Fitting a nanobody to a DUF7716 domain

The chemical problem at this site was its mixed surface, where acidic side chains and a polar loop lay beside aliphatic and aromatic groups. Covering the greasy parts can help a binder, but any polar group buried along the way needs a partner to replace the water it loses. The target was a DUF7716 domain-containing protein from Eubacteriales, possibly just one domain of it. All structures and effects on binding came from a prediction model, and none were measured.

Target sequence: MELRKATTLREIFGYIRELYLTSGETAVYLDNGWCVYSADESLGLDSVCYADVYPDIDDDDNEIPSPFVTEHGLCLYATDENIQDTITGCLHQKSNASEEEMLQALEYYIENDTFMVLNP

Starting nanobody: QVQLQESGGGLVQAGGSLRLSCAASGYTSSILLTGWYRQAPGKEREFVAAIDRSGRLIYADSVKGRFTISRDNAKNTVYLQMNSLKPEDTAVYYCAAVTTPGILPDYWGQGTQVTVSS

Predicted starting complex, target first:
Amino acid sequence: MELRKATTLREIFGYIRELYLTSGETAVYLDNGWCVYSADESLGLDSVCYADVYPDIDDDDNEIPSPFVTEHGLCLYATDENIQDTITGCLHQKSNASEEEMLQALEYYIENDTFMVLNP
Amino acid sequence: QVQLQESGGGLVQAGGSLRLSCAASGYTSSILLTGWYRQAPGKEREFVAAIDRSGRLIYADSVKGRFTISRDNAKNTVYLQMNSLKPEDTAVYYCAAVTTPGILPDYWGQGTQVTVSS
Repeated sequence: MELRKATTLREIFGYIRELYLTSGETAVYLDNGWCVYSADESLGLDSVCYADVYPDIDDDDNEIPSPFVTEHGLCLYATDENIQDTITGCLHQKSNASEEEMLQALEYYIENDTFMVLNP
Repeated sequence: QVQLQESGGGLVQAGGSLRLSCAASGYTSSILLTGWYRQAPGKEREFVAAIDRSGRLIYADSVKGRFTISRDNAKNTVYLQMNSLKPEDTAVYYCAAVTTPGILPDYWGQGTQVTVSS
């Protein structure tokens, strides 16, 4: 995952799909330690977002965002695990799942803490 | 810079157990993921298990349910508990660390031999 580069959920989903197809599900989870950040609370597939590291935790258990996240006024949208679990779950159900289906499933997962059943 | 040192390898009978240790030193705050790879003679190095900064555990299918990875943050040490060992688990086991998001480790230990006799 490339950090601190302007990207989109469409590009991130495509990257994870390609990693899954070329190197398998384990490789998807081995590329970790990143979150997706955005200035907006809601993202479409083509909305601008950024990958960056998890927030640090200080001695008082406060989250300390990276300098990049702070400087750009970004909020955490989703963790690597949220995205990885969603995409692998979609591809298990439907090997040709679309990016639109992946976005719907991600938003469902974030809201409900469970996986969405896709249409065949 | 990160340095990794494995220990705990040896000879064990099939069905037995071993515990591998990987002590990390240097710039350990940069580590995103620490894991174990293994390489049998004449084969490519393969992923075994990993633990990330948040404590998420990742296992290869071939070891799931038999191997357990864990971490002691105070010692900067990652452990691989290997139970129900099979002759097929015979390999050199390498500790590895990822410091930049990607599928390949940046840092490797020297390796420790595990030999499982039938």

Numbering runs sequentially along each chain, without an antibody scheme. Substitutions always refer to the binder. Each mutant was made from and compared with the reference, the best design up to that point.

With Leu33Met/Ala50Leu/Arg56Tyr included, the binder was predicted to underperform the reference. Binder Leu33 had rested on target Leu30, which binder Ala50 only grazed, while Arg56 in CDR2 lay against target Tyr29 and Glu81 and hydrogen-bonded to target Gln84. The mutant could not be placed confidently, so crowding and lost charge were only possible explanations.

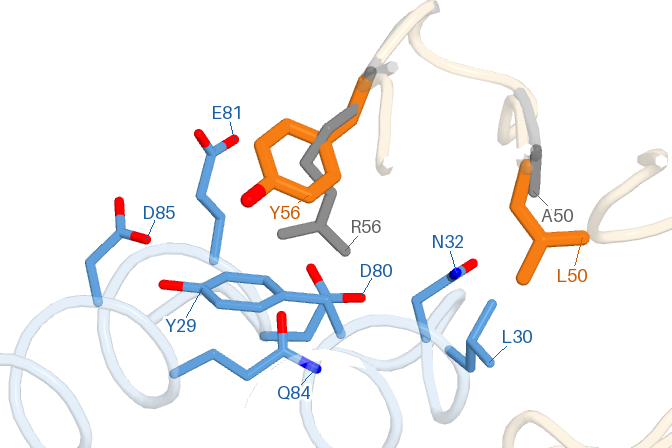
Arg56Tyr and Ala50Leu overlaid on the earlier pose near target Tyr29, Leu30 and Glu81, with old side chains gray, new ones orange and target residues blue. The close-ups each come from a single predicted structure, whose polar contacts are dashed; the text goes by what most predictions agree on, which may be fewer bonds.

The Arg56Leu/Ile58Tyr/Gly102Ser mutant was expected to bind less tightly than the reference. Besides removing the arginine, it altered CDR2's Ile58, which had covered target Tyr29 and Leu30, and CDR3's Gly102, whose backbone had hydrogen-bonded to target Asp31. No reliable pose emerged to apportion the blame.

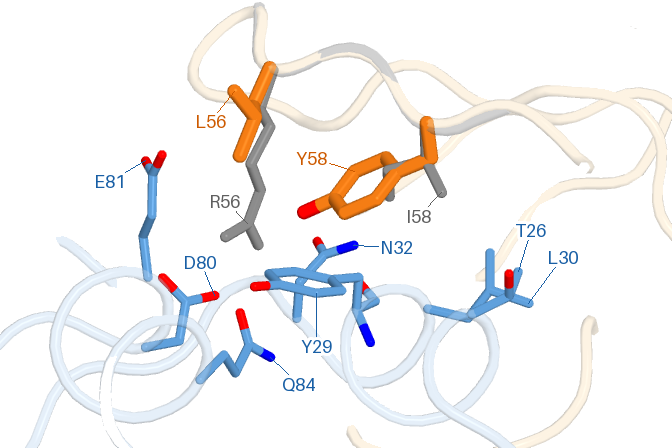
Arg56Leu and Ile58Tyr overlaid on the earlier pose near target Tyr29, Leu30 and Glu81.

The predicted affinity of Arg56Gly/Ile58Leu/Tyr59His came out behind the reference. Binder Tyr59 had only brushed target Thr26 and leucine kept position 58 greasy, so deleting the arginine side chain seemed the likeliest cost, although the new pose was uncertain.

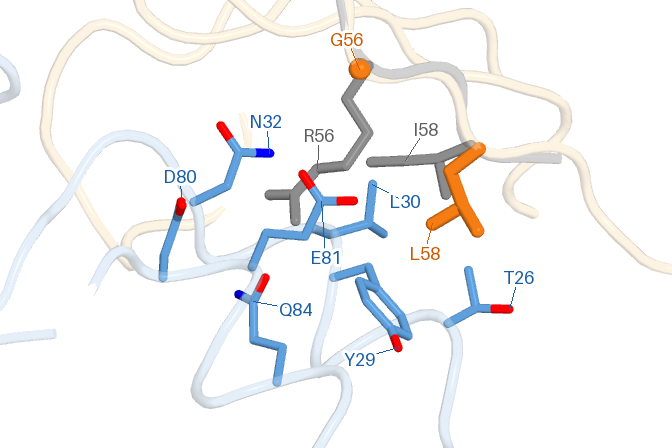
Ile58Leu and Arg56Gly overlaid on the earlier pose near target Tyr29 and Gln84.

What Ile58Ser/Gly102Phe/Ile103Val produced was weaker modelled binding, without a trustworthy pose. Binder Ile103 in CDR3 had lain against target Leu19 and Ala27. Shrinking both isoleucines could have stripped away hydrophobic contact, while phenylalanine added bulk at a close backbone approach.

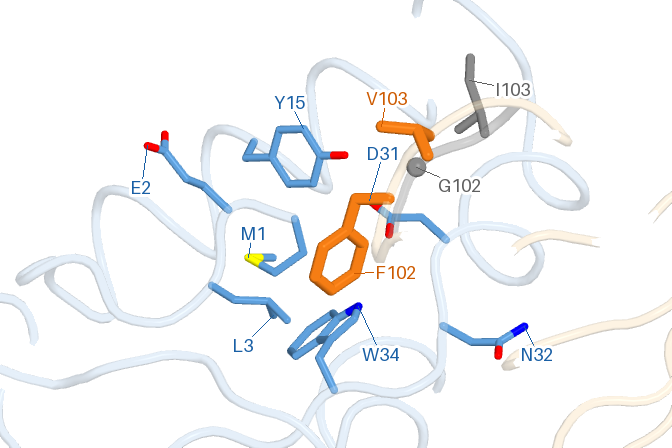
Gly102Phe and Ile103Val overlaid on the earlier pose near target Tyr15 and Asp31.

Relative to the reference, Ala50Tyr/Pro101Gln/Gly102Leu seemed to disfavor the predicted complex. Binder Pro101 had sat against target Met1 and Leu3. Replacing a rigid proline and a flexible glycine together may have reshaped CDR3, but the mutant had no dependable placement to confirm it.

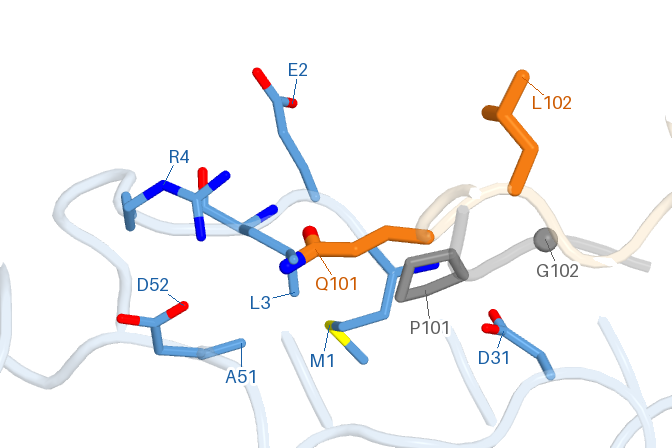
Pro101Gln and Gly102Leu overlaid on the earlier pose near target Met1, Leu3 and Asp31.

As long as it carried Leu33Ile/Asp52Gly/Pro101Asp, the binder was computed to trail the reference. Binder Asp52 had made only glancing contact with target Asn32. The other substitutions changed the branching against target Leu30 and put a carboxylate where proline had met nonpolar groups. The pose was unresolved, as was the cause.

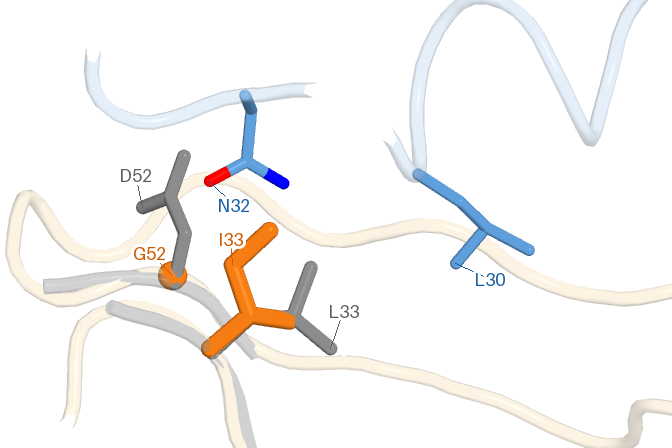
Leu33Ile and Asp52Gly overlaid on the earlier pose near target Leu30 and Asn32.

The Arg56Ile mutant was predicted to hold the target less tightly than the reference. It also lacked a credible pose, but it isolated one position. Isoleucine could neither hydrogen-bond to target Gln84 nor complement target Glu81, suggesting that the arginine's charged tip mattered. That fitted the earlier tyrosine, leucine and glycine results too.

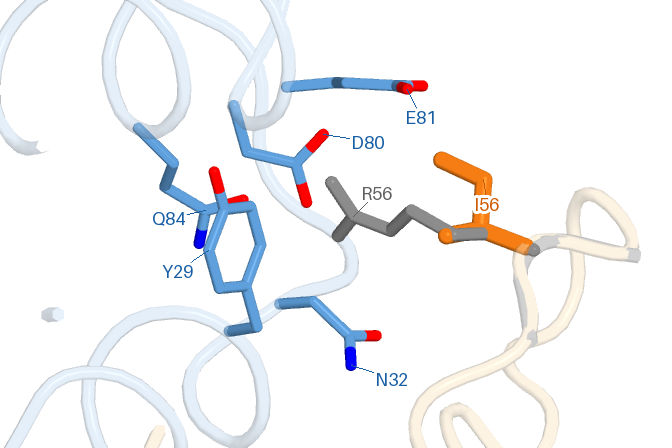
Arg56Ile overlaid on the earlier pose near target Tyr29, Glu81 and Gln84.

For Gly102Tyr, computed affinity fell short of the reference, with no convincing placement. Glycine can adopt backbone angles and fit spaces that other residues cannot, and its hydrogen bond to target Asp31 plausibly depended on one of those abilities.

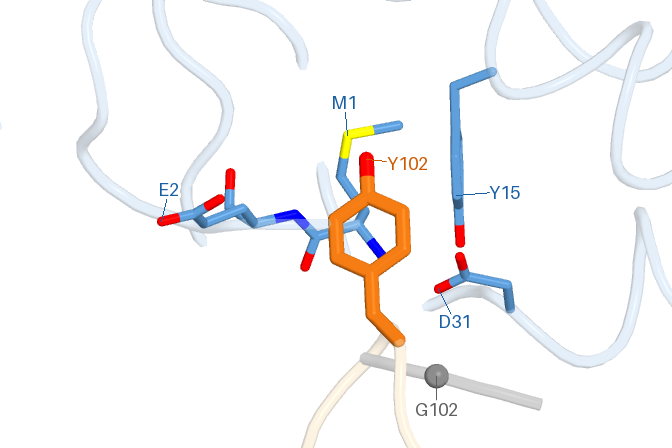
Gly102Tyr overlaid on the earlier pose near target Tyr15 and Asp31.

Ile58Phe/Pro101Met/Gly102Lys yielded weaker predicted binding. Lysine might have seemed a natural partner for target Asp31, but the original bond came from the binder's backbone. With the neighboring proline and the isoleucine over target Tyr29 also replaced, and no firm pose, the effects could not be separated.

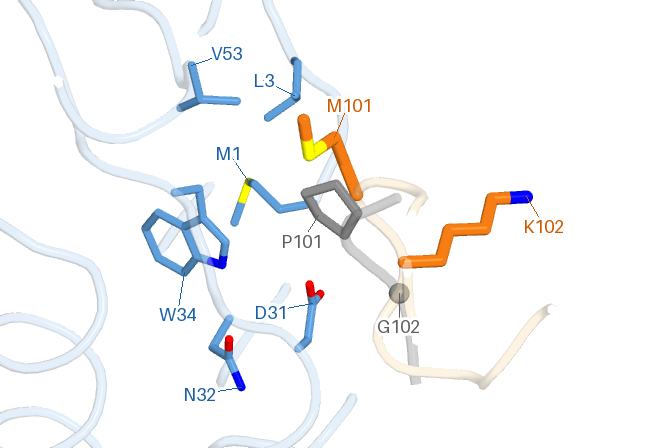
Pro101Met and Gly102Lys overlaid on the earlier pose near target Leu3 and Asp31.

Compared with the reference, Val98Lys appeared to favor the modelled complex strongly. Valine at this CDR3 position had made no consistent contact, whereas lysine hydrogen-bonded to both the side chain and backbone of target Asn32. Binder Leu32 gained a backbone hydrogen bond to that asparagine, and binder Ile58 and Pro101 reached target Thr26 and Gly33 respectively, although binder Arg56 slipped off target Glu81. A long hydrogen-bond donor apparently anchored the target loop. This mutant became the reference.

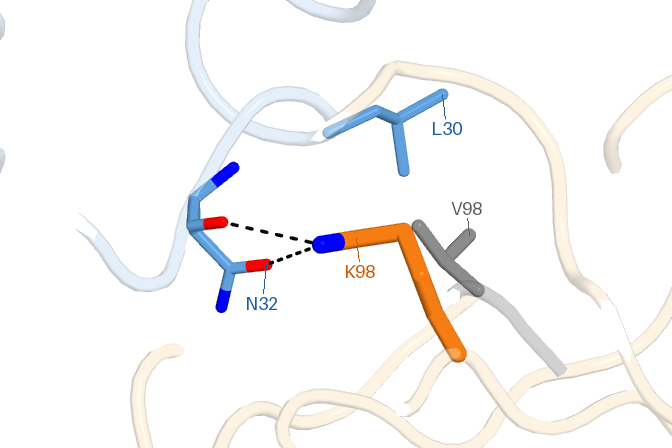
Val98Lys beside target Leu30 and Asn32.

With Leu33Tyr/Ser54Arg/Lys98Leu present, the binder was expected to do worse than the reference. Binder Tyr33 touched target Leu30 and Asn32, and binder Arg54 leaned on target Tyr54, giving up the serine's hydrogen bond to target Glu81. Binder Leu98 still met target Asn32 but could not hydrogen-bond to it, and the backbone bonds from binder Leu32 and Gly102 disappeared. The added packing apparently did not repay the polar losses.

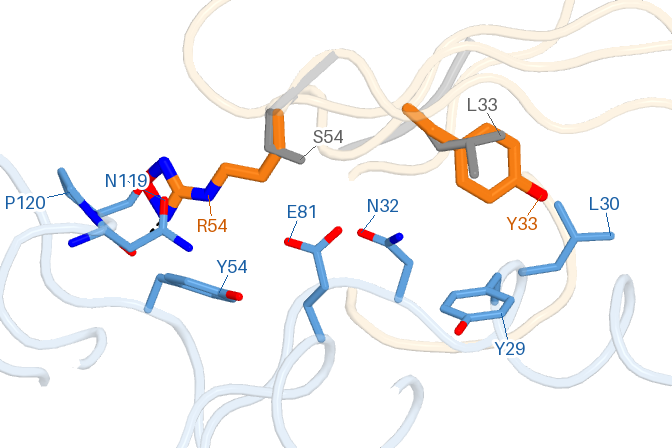
Ser54Arg and Leu33Tyr near target Leu30, Asn32, Tyr54 and Glu81.

The Ile58Pro/Pro101Asp/Ile103Thr mutant was predicted to bind far less tightly than the reference. In order, the original residues had covered target Thr26 and Tyr29, target Leu3 and Gly33, and target Leu19, Leu30 and Asp31. A backbone constraint in CDR2 and more polar groups in CDR3 could have disrupted that coverage, though no pose was secure enough to tell.

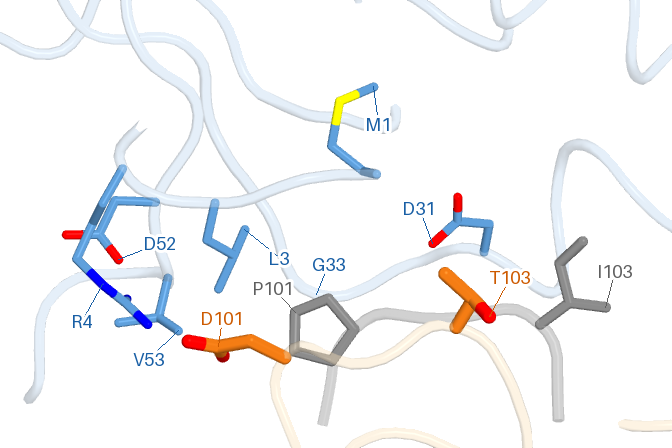
Ile103Thr and Pro101Asp overlaid on the earlier pose near target Leu3, Asp31 and Gly33.

The modelled affinity of Leu32Glu/Ala50Ile/Ile103Phe came out far behind the reference, and its placement was unreliable. Binder Leu32 in CDR1 had lain on target Gly33, where a carboxylate might be costly to bury. The other substitutions added bulk where the binder already met target Leu30.

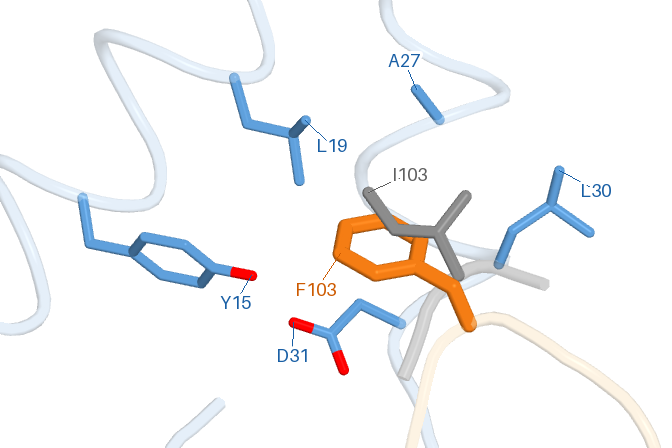
Ile103Phe near target Leu19, Leu30 and Asp31.

What Leu32Phe produced was much weaker predicted binding. The ring lay on target Asn32 and Gly33, but the position's backbone hydrogen bond was gone. Binder Lys98 traded its bond to the backbone of target Asn32 for one to that of target Leu30, and binder Leu33 lost contact with target Leu30. In this background, the larger side chain seemed to shift the loops out of alignment.

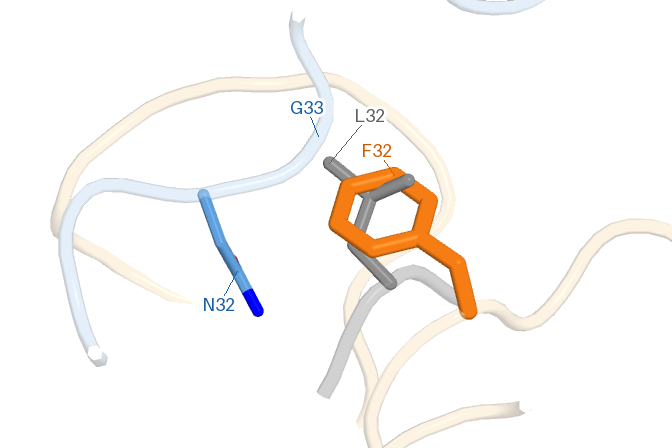
Leu32Phe beside target Asn32 and Gly33.

Set against the reference, Ser30Arg/Asp52Arg/Lys98Gln seemed to favor complex formation in the prediction. Binder Asp52 had sat near the like charge of target Glu81. Arginine there formed salt bridges with target Asp80 and Glu81 and hydrogen-bonded to target Gln84 and the backbone of target Tyr29. Binder Gln98 kept a hydrogen bond to target Asn32, while binder Arg30 found no steady partner, and the backbone bonds from binder Leu32 and Gly102 were lost. The charge reversal was the most plausible benefit, but it was not tested alone. All three substitutions passed into the new reference.

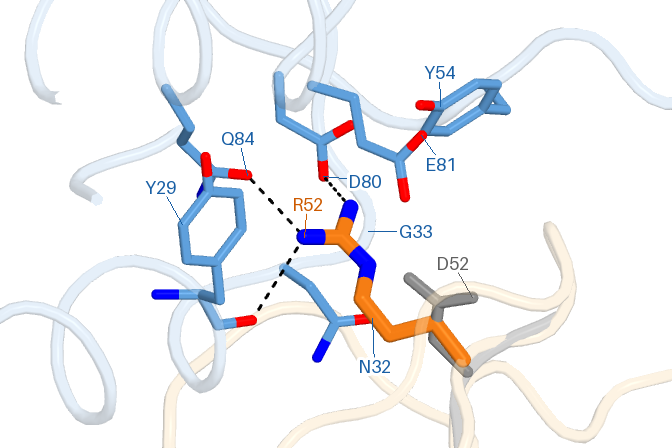
Asp52Arg near target Tyr29, Asp80, Glu81 and Gln84.

With Leu32Phe/Leu33Gly/Arg53Tyr included, the binder was predicted to outbind the reference. This time binder Phe32 made the backbone hydrogen bond to target Asn32 while covering target Gly33 and Val53. Binder Tyr53, replacing an arginine without steady contacts, lay against target Tyr54 and also bonded to target Asn32 through its backbone. Binder Arg30 now reached target Asp56 and the backbone of target Tyr54 and Pro55, while CDR2 lost contacts with target Thr26. Binder Leu33 had been contributing little contact, and glycine may have made room for the phenylalanine, although the background had also changed since Leu32Phe was tried alone. The whole set was carried forward.

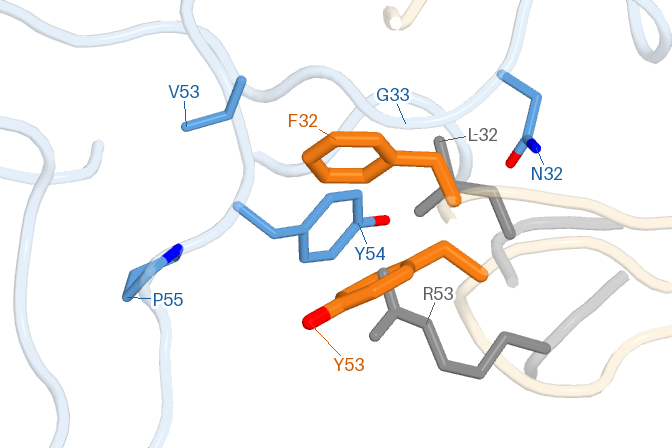
Leu32Phe and Arg53Tyr near target Asn32, Val53 and Tyr54.

The Pro101Gly mutant was expected to bind far more weakly than the reference. Proline had nestled against target Leu3, Gly33 and Val53, which glycine only skimmed. The backbone bond from binder Tyr53 to target Asn32 also vanished, as did the bond from binder Arg52 to the backbone of target Asp31. The ring probably supplied both packing and a fixed loop shape, consistent with the earlier replacements there.

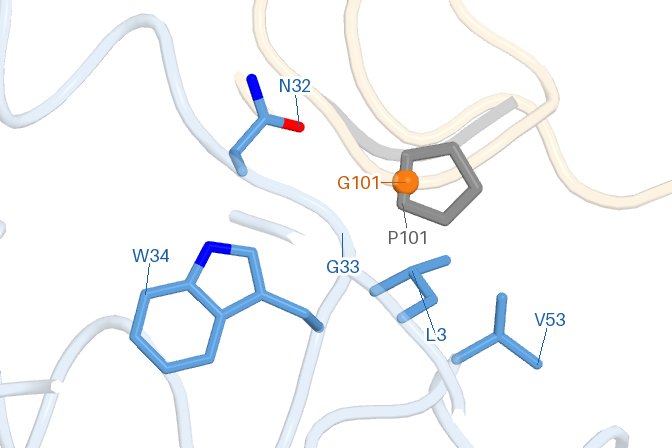
Pro101Gly near target Leu3, Gly33 and Val53.

The computed affinity of Arg30Ser/Arg52Phe/Gln98Ile landed far behind the reference, with no dependable pose. It removed binder Arg30's salt bridge to target Asp56, binder Arg52's network around target Asp80 and Glu81, and binder Gln98's hydrogen bond to target Asn32. Stripping these polar anchors together probably explained the drop, without revealing which mattered most.

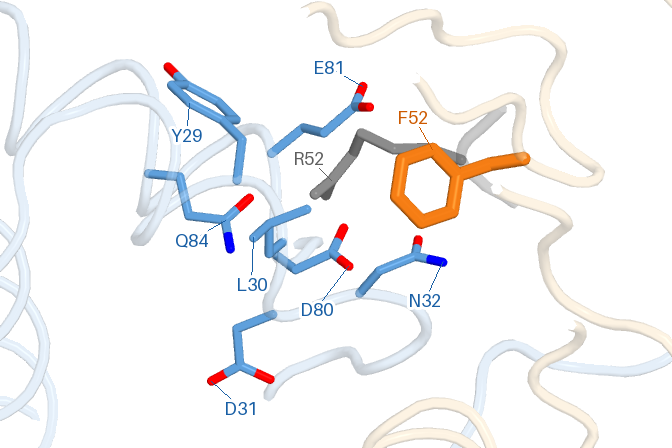
Arg52Phe overlaid on the earlier pose near target Asp80, Glu81 and Gln84.

The best design therefore carried Ser30Arg/Leu32Phe/Leu33Gly/Asp52Arg/Arg53Tyr/Val98Gln. It was predicted to bind far better than the starting nanobody, with a confidently modelled interface.

Final nanobody: QVQLQESGGGLVQAGGSLRLSCAASGYTSRIFGTGWYRQAPGKEREFVAAIRYSGRLIYADSVKGRFTISRDNAKNTVYLQMNSLKPEDTAVYYCAAQTTPGILPDYWGQGTQVTVSS

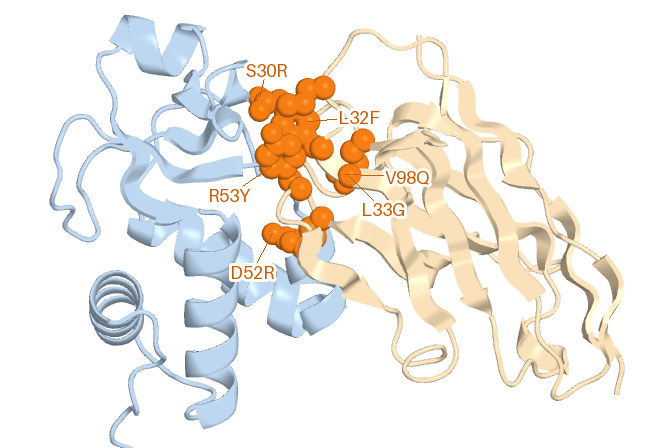
The final complex, with the target pale blue, the binder pale orange and side chains that differ from the start as orange spheres.

The predictions favored positive charge aimed at the target's acidic groups: binder Arg52 at target Asp80 and Glu81, binder Arg56 at target Glu81 and Asp85, and binder Arg30 at target Asp56. They also favored hydrogen bonds around target Asn32, from a long polar side chain such as lysine or glutamine at binder position 98 and from the backbones of binder residues 32, 53 and 102. Binder Ser54 added a hydrogen bond to target Glu81.

Around that polar core, the preferred design kept Pro101 against target Leu3 and Val53, Ile58 on target Tyr29, framework Phe47 on target Thr26 and Leu30, and Ile103 beside target Asp31. Aromatics at binder positions 32 and 53 were favored only as a set with Gly33. The clearest things to avoid, each tested alone, were isoleucine for Arg56, tyrosine for Gly102, glycine for Pro101, and Phe32 in the earlier background. Combinations that put nonpolar residues at binder position 52 or 98 were also predicted to bind more weakly.